# Substitutions in a minibinder against Campylobacter jejuni MsrA

The target was peptide methionine sulfoxide reductase MsrA from Campylobacter jejuni subsp. jejuni serotype O:6.

Target sequence: MKNIVLGGGCFWCVEAVFERLKGVIDTEVGYSGGNPNPSYESVCNGDGNIEVVKINYDEKQISLLEILTLFFKIHDPTSIDKQGGDIGIQYRSIIFYENEEDKILAQNFIEEQQKIFSKKIVTKISRLQTYYKAENYHQHYFINNPNQGYCQAVIAPKLQKIQSG

Starting binder sequence: QSARELLEELLSHVERYGEALRRGDPAAKEEYAKVKEALKRARRQAREAGDEKALGVYFPVDRLIRQARNLGDVRLVEAAIRDLREMLQ

In silico complex, binder last:
Amino acid sequence: MKNIVLGGGCFWCVEAVFERLKGVIDTEVGYSGGNPNPSYESVCNGDGNIEVVKINYDEKQISLLEILTLFFKIHDPTSIDKQGGDIGIQYRSIIFYENEEDKILAQNFIEEQQKIFSKKIVTKISRLQTYYKAENYHQHYFINNPNQGYCQAVIAPKLQKIQSG
Amino acid sequence: QSARELLEELLSHVERYGEALRRGDPAAKEEYAKVKEALKRARRQAREAGDEKALGVYFPVDRLIRQARNLGDVRLVEAAIRDLREMLQ
């Protein structure tokens, strides 16, 4: 079992993509990269933290390369400090690694992806330091609230697009 | 101010914001500011009361309103209105 921590826009959206994926054992949404002891409000006010998803996966069923490939399909890795209608540093594209092997894989992945992208990939690769679990009401938000307006208007269309494409 | 009064105030501001956006009214900026202030008050009350269900509605409403402002997309405001009206039931 391995972990990777990814930021690429609203963490409800990123979690929704991965939480039912074969080989992903669990997902958790949180904050990392900024001031200690963040809350939803302090992050929204620009405390330096990024909305992230911690993905616990079985490397025998899904590889980090497959996870990163899907990650690049579900957000814009060339967008500085925004993702669609989400504007702010908390929505930065970032890969937080825990070991040197994952760092090298992520670096090589971005190098290969840059050959495909005409714009510069701005995804950061940083060592994970402190990860803070977000408030309980943010966890598994799409599964727990499928009929809520955000889920219907924002998340569900993104999921349908990926499944069709 | 009671939880219901804060919710009704918030819904009223969100409805006015949606109308301003729909018309392309420059007052939309002021109405957006009023929505954000009403949301702060409603979330604070819900947090102090331990009302997890209300918080679960107010956070996605906040995201819908922010995205509506950034995209100019009134349909996101309409989704927030629906969620808030359901909460008043």

All structures here were predicted, and every binding outcome was computed from those models rather than measured.

## 1. L64D and R66N

Status of binder substitutions L64D and R66N: predicted affinity fell far below that of the starting design, which remained the reference. On helix 3, L64 had rested against target G149 and Y150, which aspartate hardly reached. N66 lost arginine's hydrogen bonds to target Y40 and Y91, and binder R63 and Q67 lost theirs to target Y40 and Y150, respectively. Both the lost bonds and the charge at a nonpolar contact probably hurt.

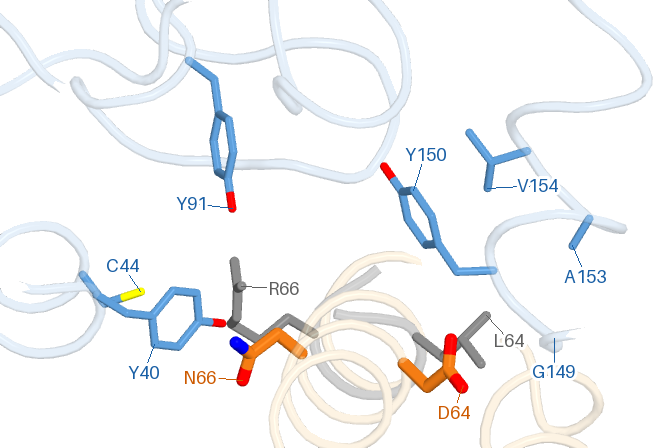
L64D and R66N near target Y40, Y91, G149 and Y150, with old side chains gray, new ones orange and target residues blue. Only one of the repeated predictions is pictured each time, with dashes for its possible hydrogen bonds; the discussion ignores those that don't recur across predictions.

## 2. F59Y and R63Q

Against the target, the F59Y/R63Q mutant was predicted to perform better than the reference. On helix 3, Y59 kept an aromatic ring against target W12 and Y40, and exchanged target Y137 and H138 for E41. Q63 gave up arginine's contacts with target C10 and F11 and its salt bridge to E51, but stayed against W12 and Y150 and hydrogen-bonded to Y40, D86 and Y91. Binder R66 lost its bond to target Y40.

A smaller, neutral amide may suit this aromatic pocket, though neither substitution was tested alone. Both were carried forward.

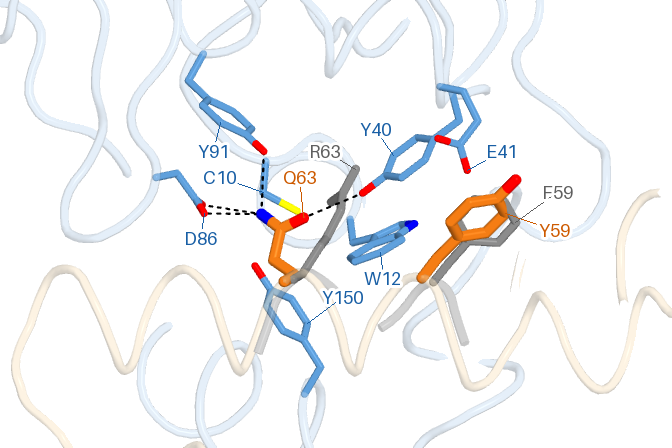
F59Y and R63Q with target W12, Y40, E41, D86, Y91 and Y150.

## 3. V57I and D62M

In silico, V57I with D62M raised affinity for the target, making this mutant the reference. The contacts did not readily explain why. On helix 3, I57 only grazed target Q148, as valine had, and M62 brushed target Y40 and C44 where aspartate had no stable partner. Binder Q63 and R66 even lost hydrogen bonds to target D86 and Y91, respectively. Removing a negative charge near a partly acidic surface may have helped.

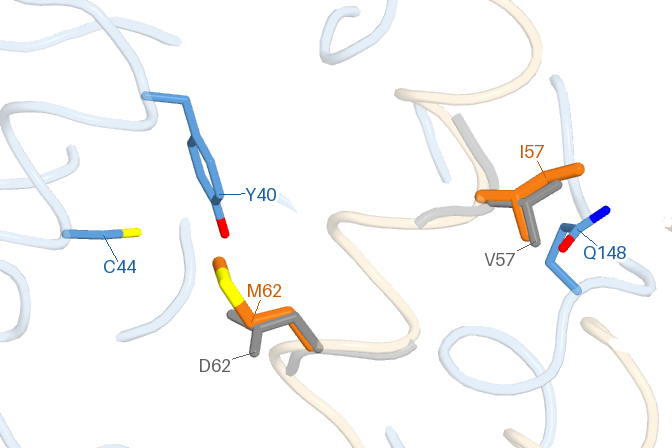
V57I and D62M with target Y40, C44 and Q148.

## 4. A79P and D83I

Status of A79P with D83I: predicted affinity diminished versus the reference. On helix 4, P79 added contact with target A153, but I83 could not reproduce aspartate's hydrogen bond to the target G149 backbone. Binder L64 also left that glycine, although binder P60 gained target Q148 and Y150. The missing bond, or proline straining the helix, may have outweighed the added packing.

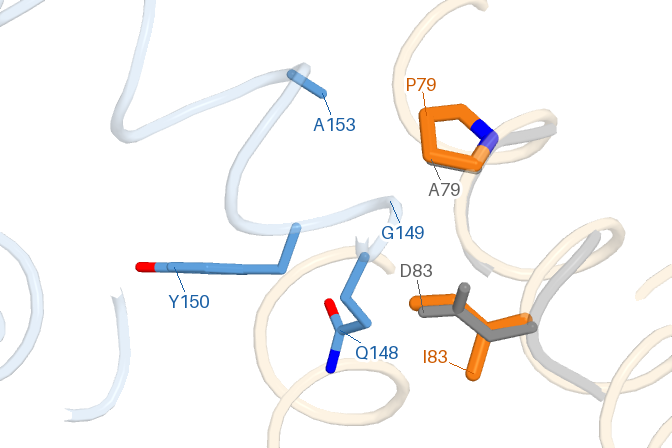
A79P and D83I with target Q148, G149, Y150 and A153.

## 5. L64I and R82Q

The L64I/R82Q mutant was predicted to perform worse against the target than the reference. I64 kept target Y150 but lost G149, suggesting that branching closer to the backbone fitted this surface less well. On helix 4, Q82 only skimmed target N147, and R82 had held no lasting contact.

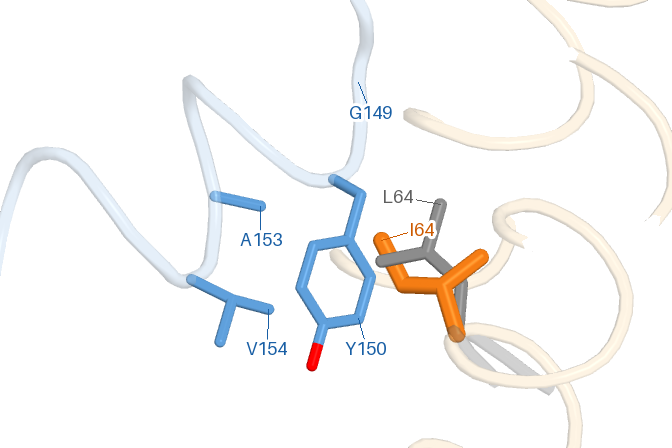
L64I with target G149, Y150, A153 and V154.

## 6. L64F and D83V

In silico, L64F with D83V lowered affinity sharply from the reference. The binder could not be placed reliably, so there were no new contacts to interpret. Phenylalanine may have been too bulky for leucine's place against target G149 and Y150, and valine had no side-chain group to bond with the G149 backbone.

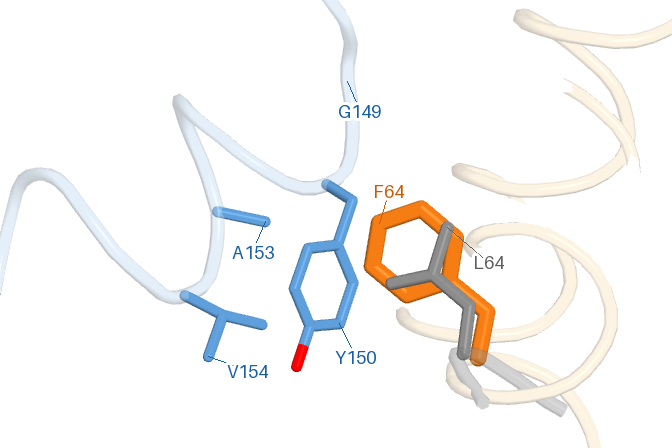
L64F with target G149, Y150, A153 and V154.

## 7. L55E and D83A

Status of L55E with D83A: predicted affinity dropped far below the reference. The model gave no trustworthy binding arrangement. Glutamate put a charge where L55, on helix 3, had leaned on target Y137, while alanine removed the group that bonded to target G149. Either could have been responsible.

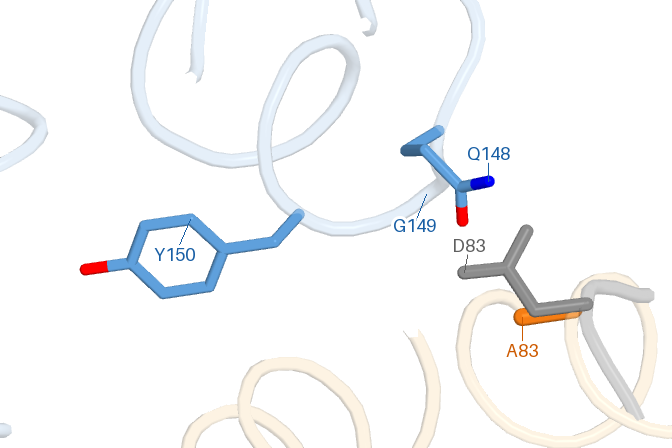
D83A with target Q148, G149 and Y150.

## 8. R43Y and Y59E

Against the target, the R43Y/Y59E mutant performed worse than the reference in the models. On helix 2, Y43 still touched target E41 but lost arginine's salt bridge. In the reference, Y59 lay against target Y40, E41, Y137 and H138 and hydrogen-bonded to E41, whereas E59 bonded to target Y137 and H138. Those bonds apparently did not compensate for a more negative binder with less hold on target E41.

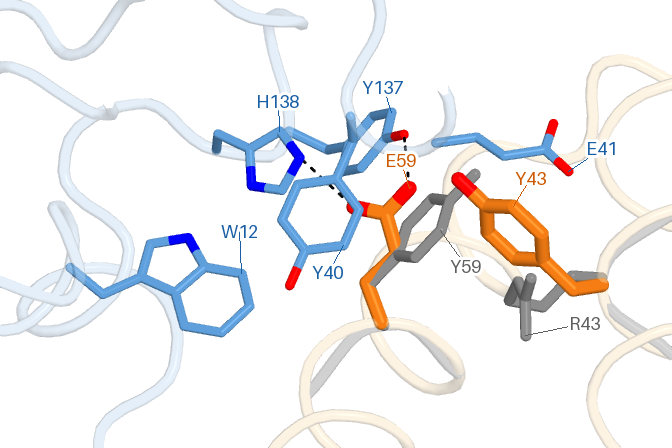
R43Y and Y59E with target W12, Y40, E41, Y137 and H138.

## 9. P60K and D83S

In silico, P60K with D83S greatly lowered affinity relative to the reference. P60, on helix 3, had nestled against target W12 and Y141, while lysine kept W12, reached Y150 and bonded to Y40. The binder shifted, losing the links from its R43, L55 and G56 to target E41, Y137 and Y141, respectively, and bringing its E52 near the like-charged target E135. S83 kept the bond to target G149, so lysine's length was a plausible, unproven cause.

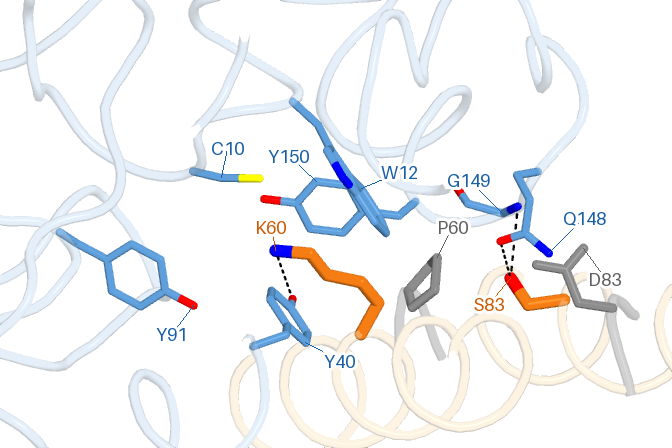
P60K and D83S with target W12, Y40, Q148, G149 and Y150.

## 10. A79L and D83Q

Status of A79L with D83Q: computed affinity was greatly diminished versus the reference. A79 had sat against target G149, which the larger leucine scarcely met. Q83 hydrogen-bonded to target Q148 instead of the G149 backbone. Longer side chains may have kept helix 4 from settling closely there.

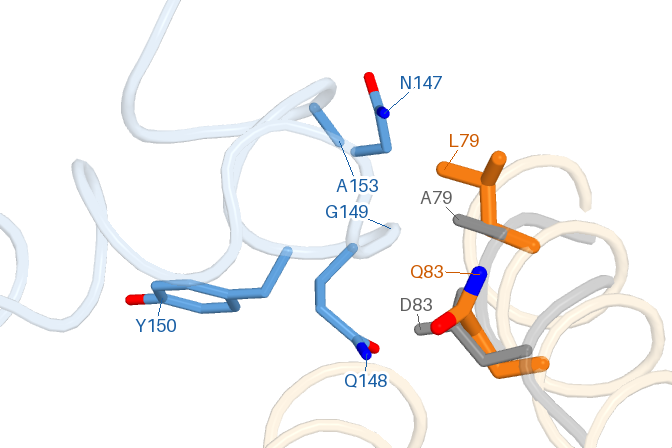
A79L and D83Q with target Q148, G149 and A153.

## 11. E52M and L76V

The E52M/L76V mutant was expected to perform worse against the target than the reference. M52, on helix 3, preserved contact with target Y137, while V76, on helix 4, lost a faint touch on target V154. Elsewhere, binder Y59 left target H138, and binder Q67 lost its packing against target D86 and its bond to Y150. The cost may therefore have been indirect.

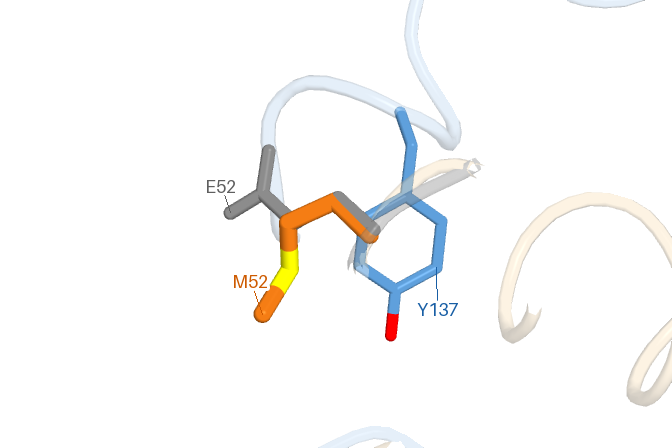
E52M beside target Y137.

## 12. E52D and P60S

In silico, E52D with P60S lowered affinity compared with the reference. D52 still met target Y137. S60 kept target W12 and bonded to the Y150 backbone, but lost Y141. Binder Y59 also left target Y137 and switched its hydrogen bond from target E41 to E51. Proline's nonpolar ring probably suited the aromatic neighbors better than a hydroxyl did.

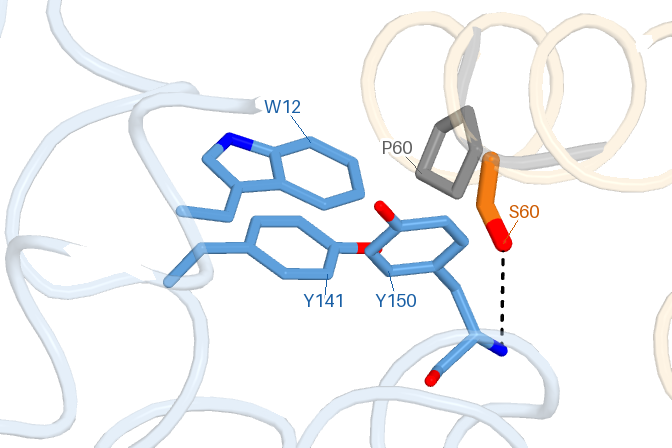
P60S with target W12, Y141 and Y150.

## 13. M62V and Q67K

Status of M62V with Q67K: modelled affinity declined from the reference. On helix 3, K67 replaced glutamine's hydrogen bonds to target D86 and Y150 with a salt bridge to D86, and V62 lost methionine's light contact with target Y40 and C44. A salt bridge need not repay the cost of stripping water from its charges, which may have mattered here.

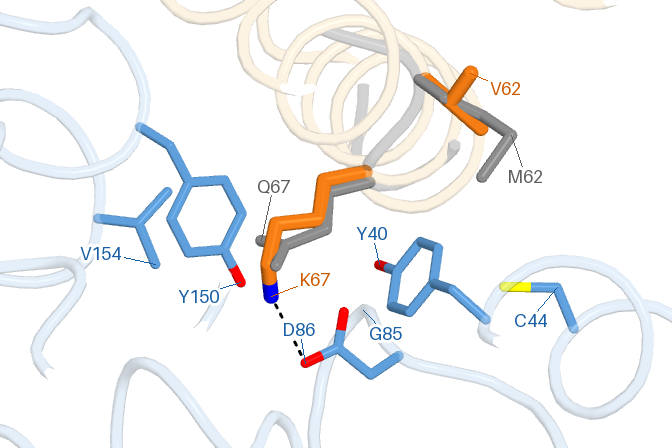
M62V and Q67K with target Y40, C44, D86 and Y150.

## 14. L71K and R82D

Against the target, the L71K/R82D mutant was predicted to perform about on par with the reference, and it was not carried forward. K71, on helix 3, lay against target G85 as leucine had, perhaps using its hydrocarbon stem. Binder position 82 had no stable target partner with either charge, consistent with its tolerating the reversal.

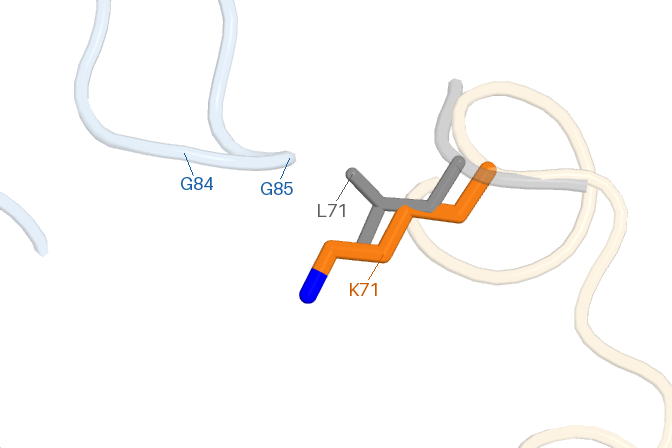
L71K beside target G84 and G85.

## 15. R43N and E52Q

In silico, R43N with E52Q reduced affinity below the reference. Q52 maintained contact with target Y137, but N43 lost the salt bridge to target E41, and binder R47 stopped packing against that glutamate. As with R43Y, removing the positive charge was a likely contributor.

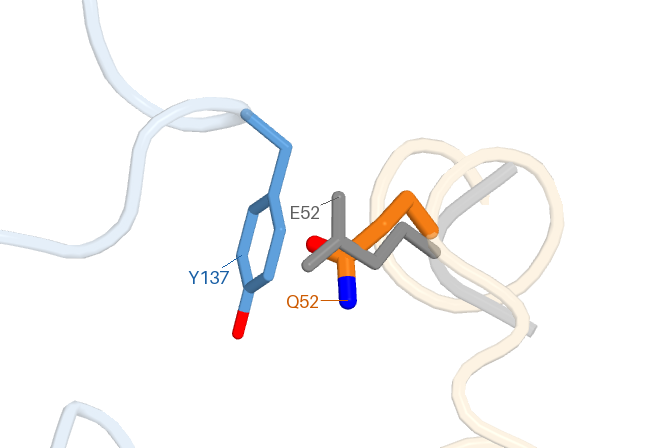
E52Q beside target Y137.

## 16. L55P and P60A

Status of L55P with P60A: predicted affinity was far lower than for the reference. P55 still touched target Y137, but A60 kept only target W12, losing Y141. Binder R47, E52 and Q63 lost packing against target E41, Y137 and W12, respectively. Moving the proline along helix 3 may have changed its shape and loosened the whole face.

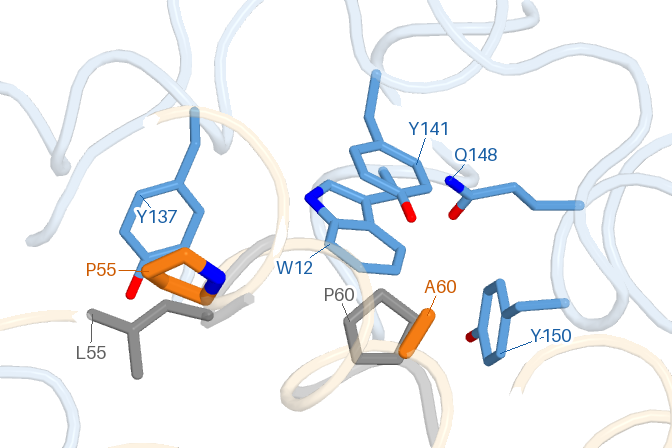
L55P and P60A with target W12, Y137 and Y141.

## The best design and what the predictions favored

The best design came from mutant 3 and carried V57I, F59Y, D62M and R63Q. It was predicted to bind far better than the start, with a confidently modelled interface.

Final binder sequence: QSARELLEELLSHVERYGEALRRGDPAAKEEYAKVKEALKRARRQAREAGDEKALGIYYPVMQLIRQARNLGDVRLVEAAIRDLREMLQ

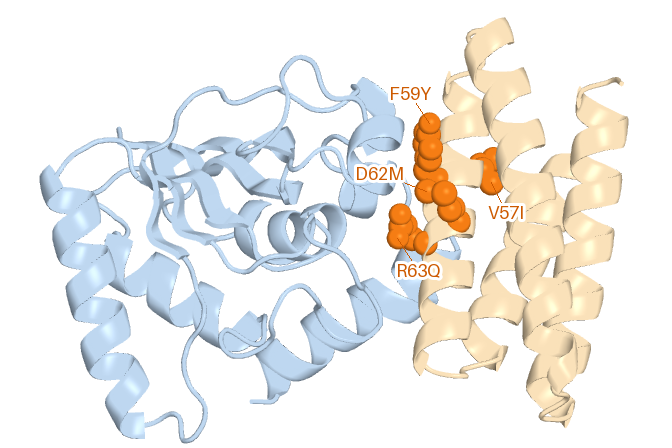
The final complex, with the target pale blue, the binder pale orange and the substituted side chains as orange spheres.

Because substitutions came in pairs, preferences at single positions remained inferences. Binder helix 3 carried most of the interface. There the predictions favored leucine at 55 against target Y137, tyrosine at 59 beside target Y40 and E41, proline at 60 against target W12 and Y141, and leucine at 64 over target G149 and Y150. They also favored neutral glutamines at 63, bonding to target Y40 and Y91, and at 67, bonding to target D86 and Y150, with nonpolar I57 and M62 at the margins. Binder G56 and N70 bonded to target Y141 and G85, respectively, but were never varied.

On the flanking helices, the predictions favored arginine at 43, joining binder R47 opposite target E41, and a small A79 with a hydrogen-bonding D83 at target G149. Binder positions 71 and 82 appeared more tolerant. The changes to avoid, by these predictions, were removing the charge at 43, putting acids at 55, 59 or 64, reshaping L64, replacing or relocating P60, and crowding target G149 with larger side chains.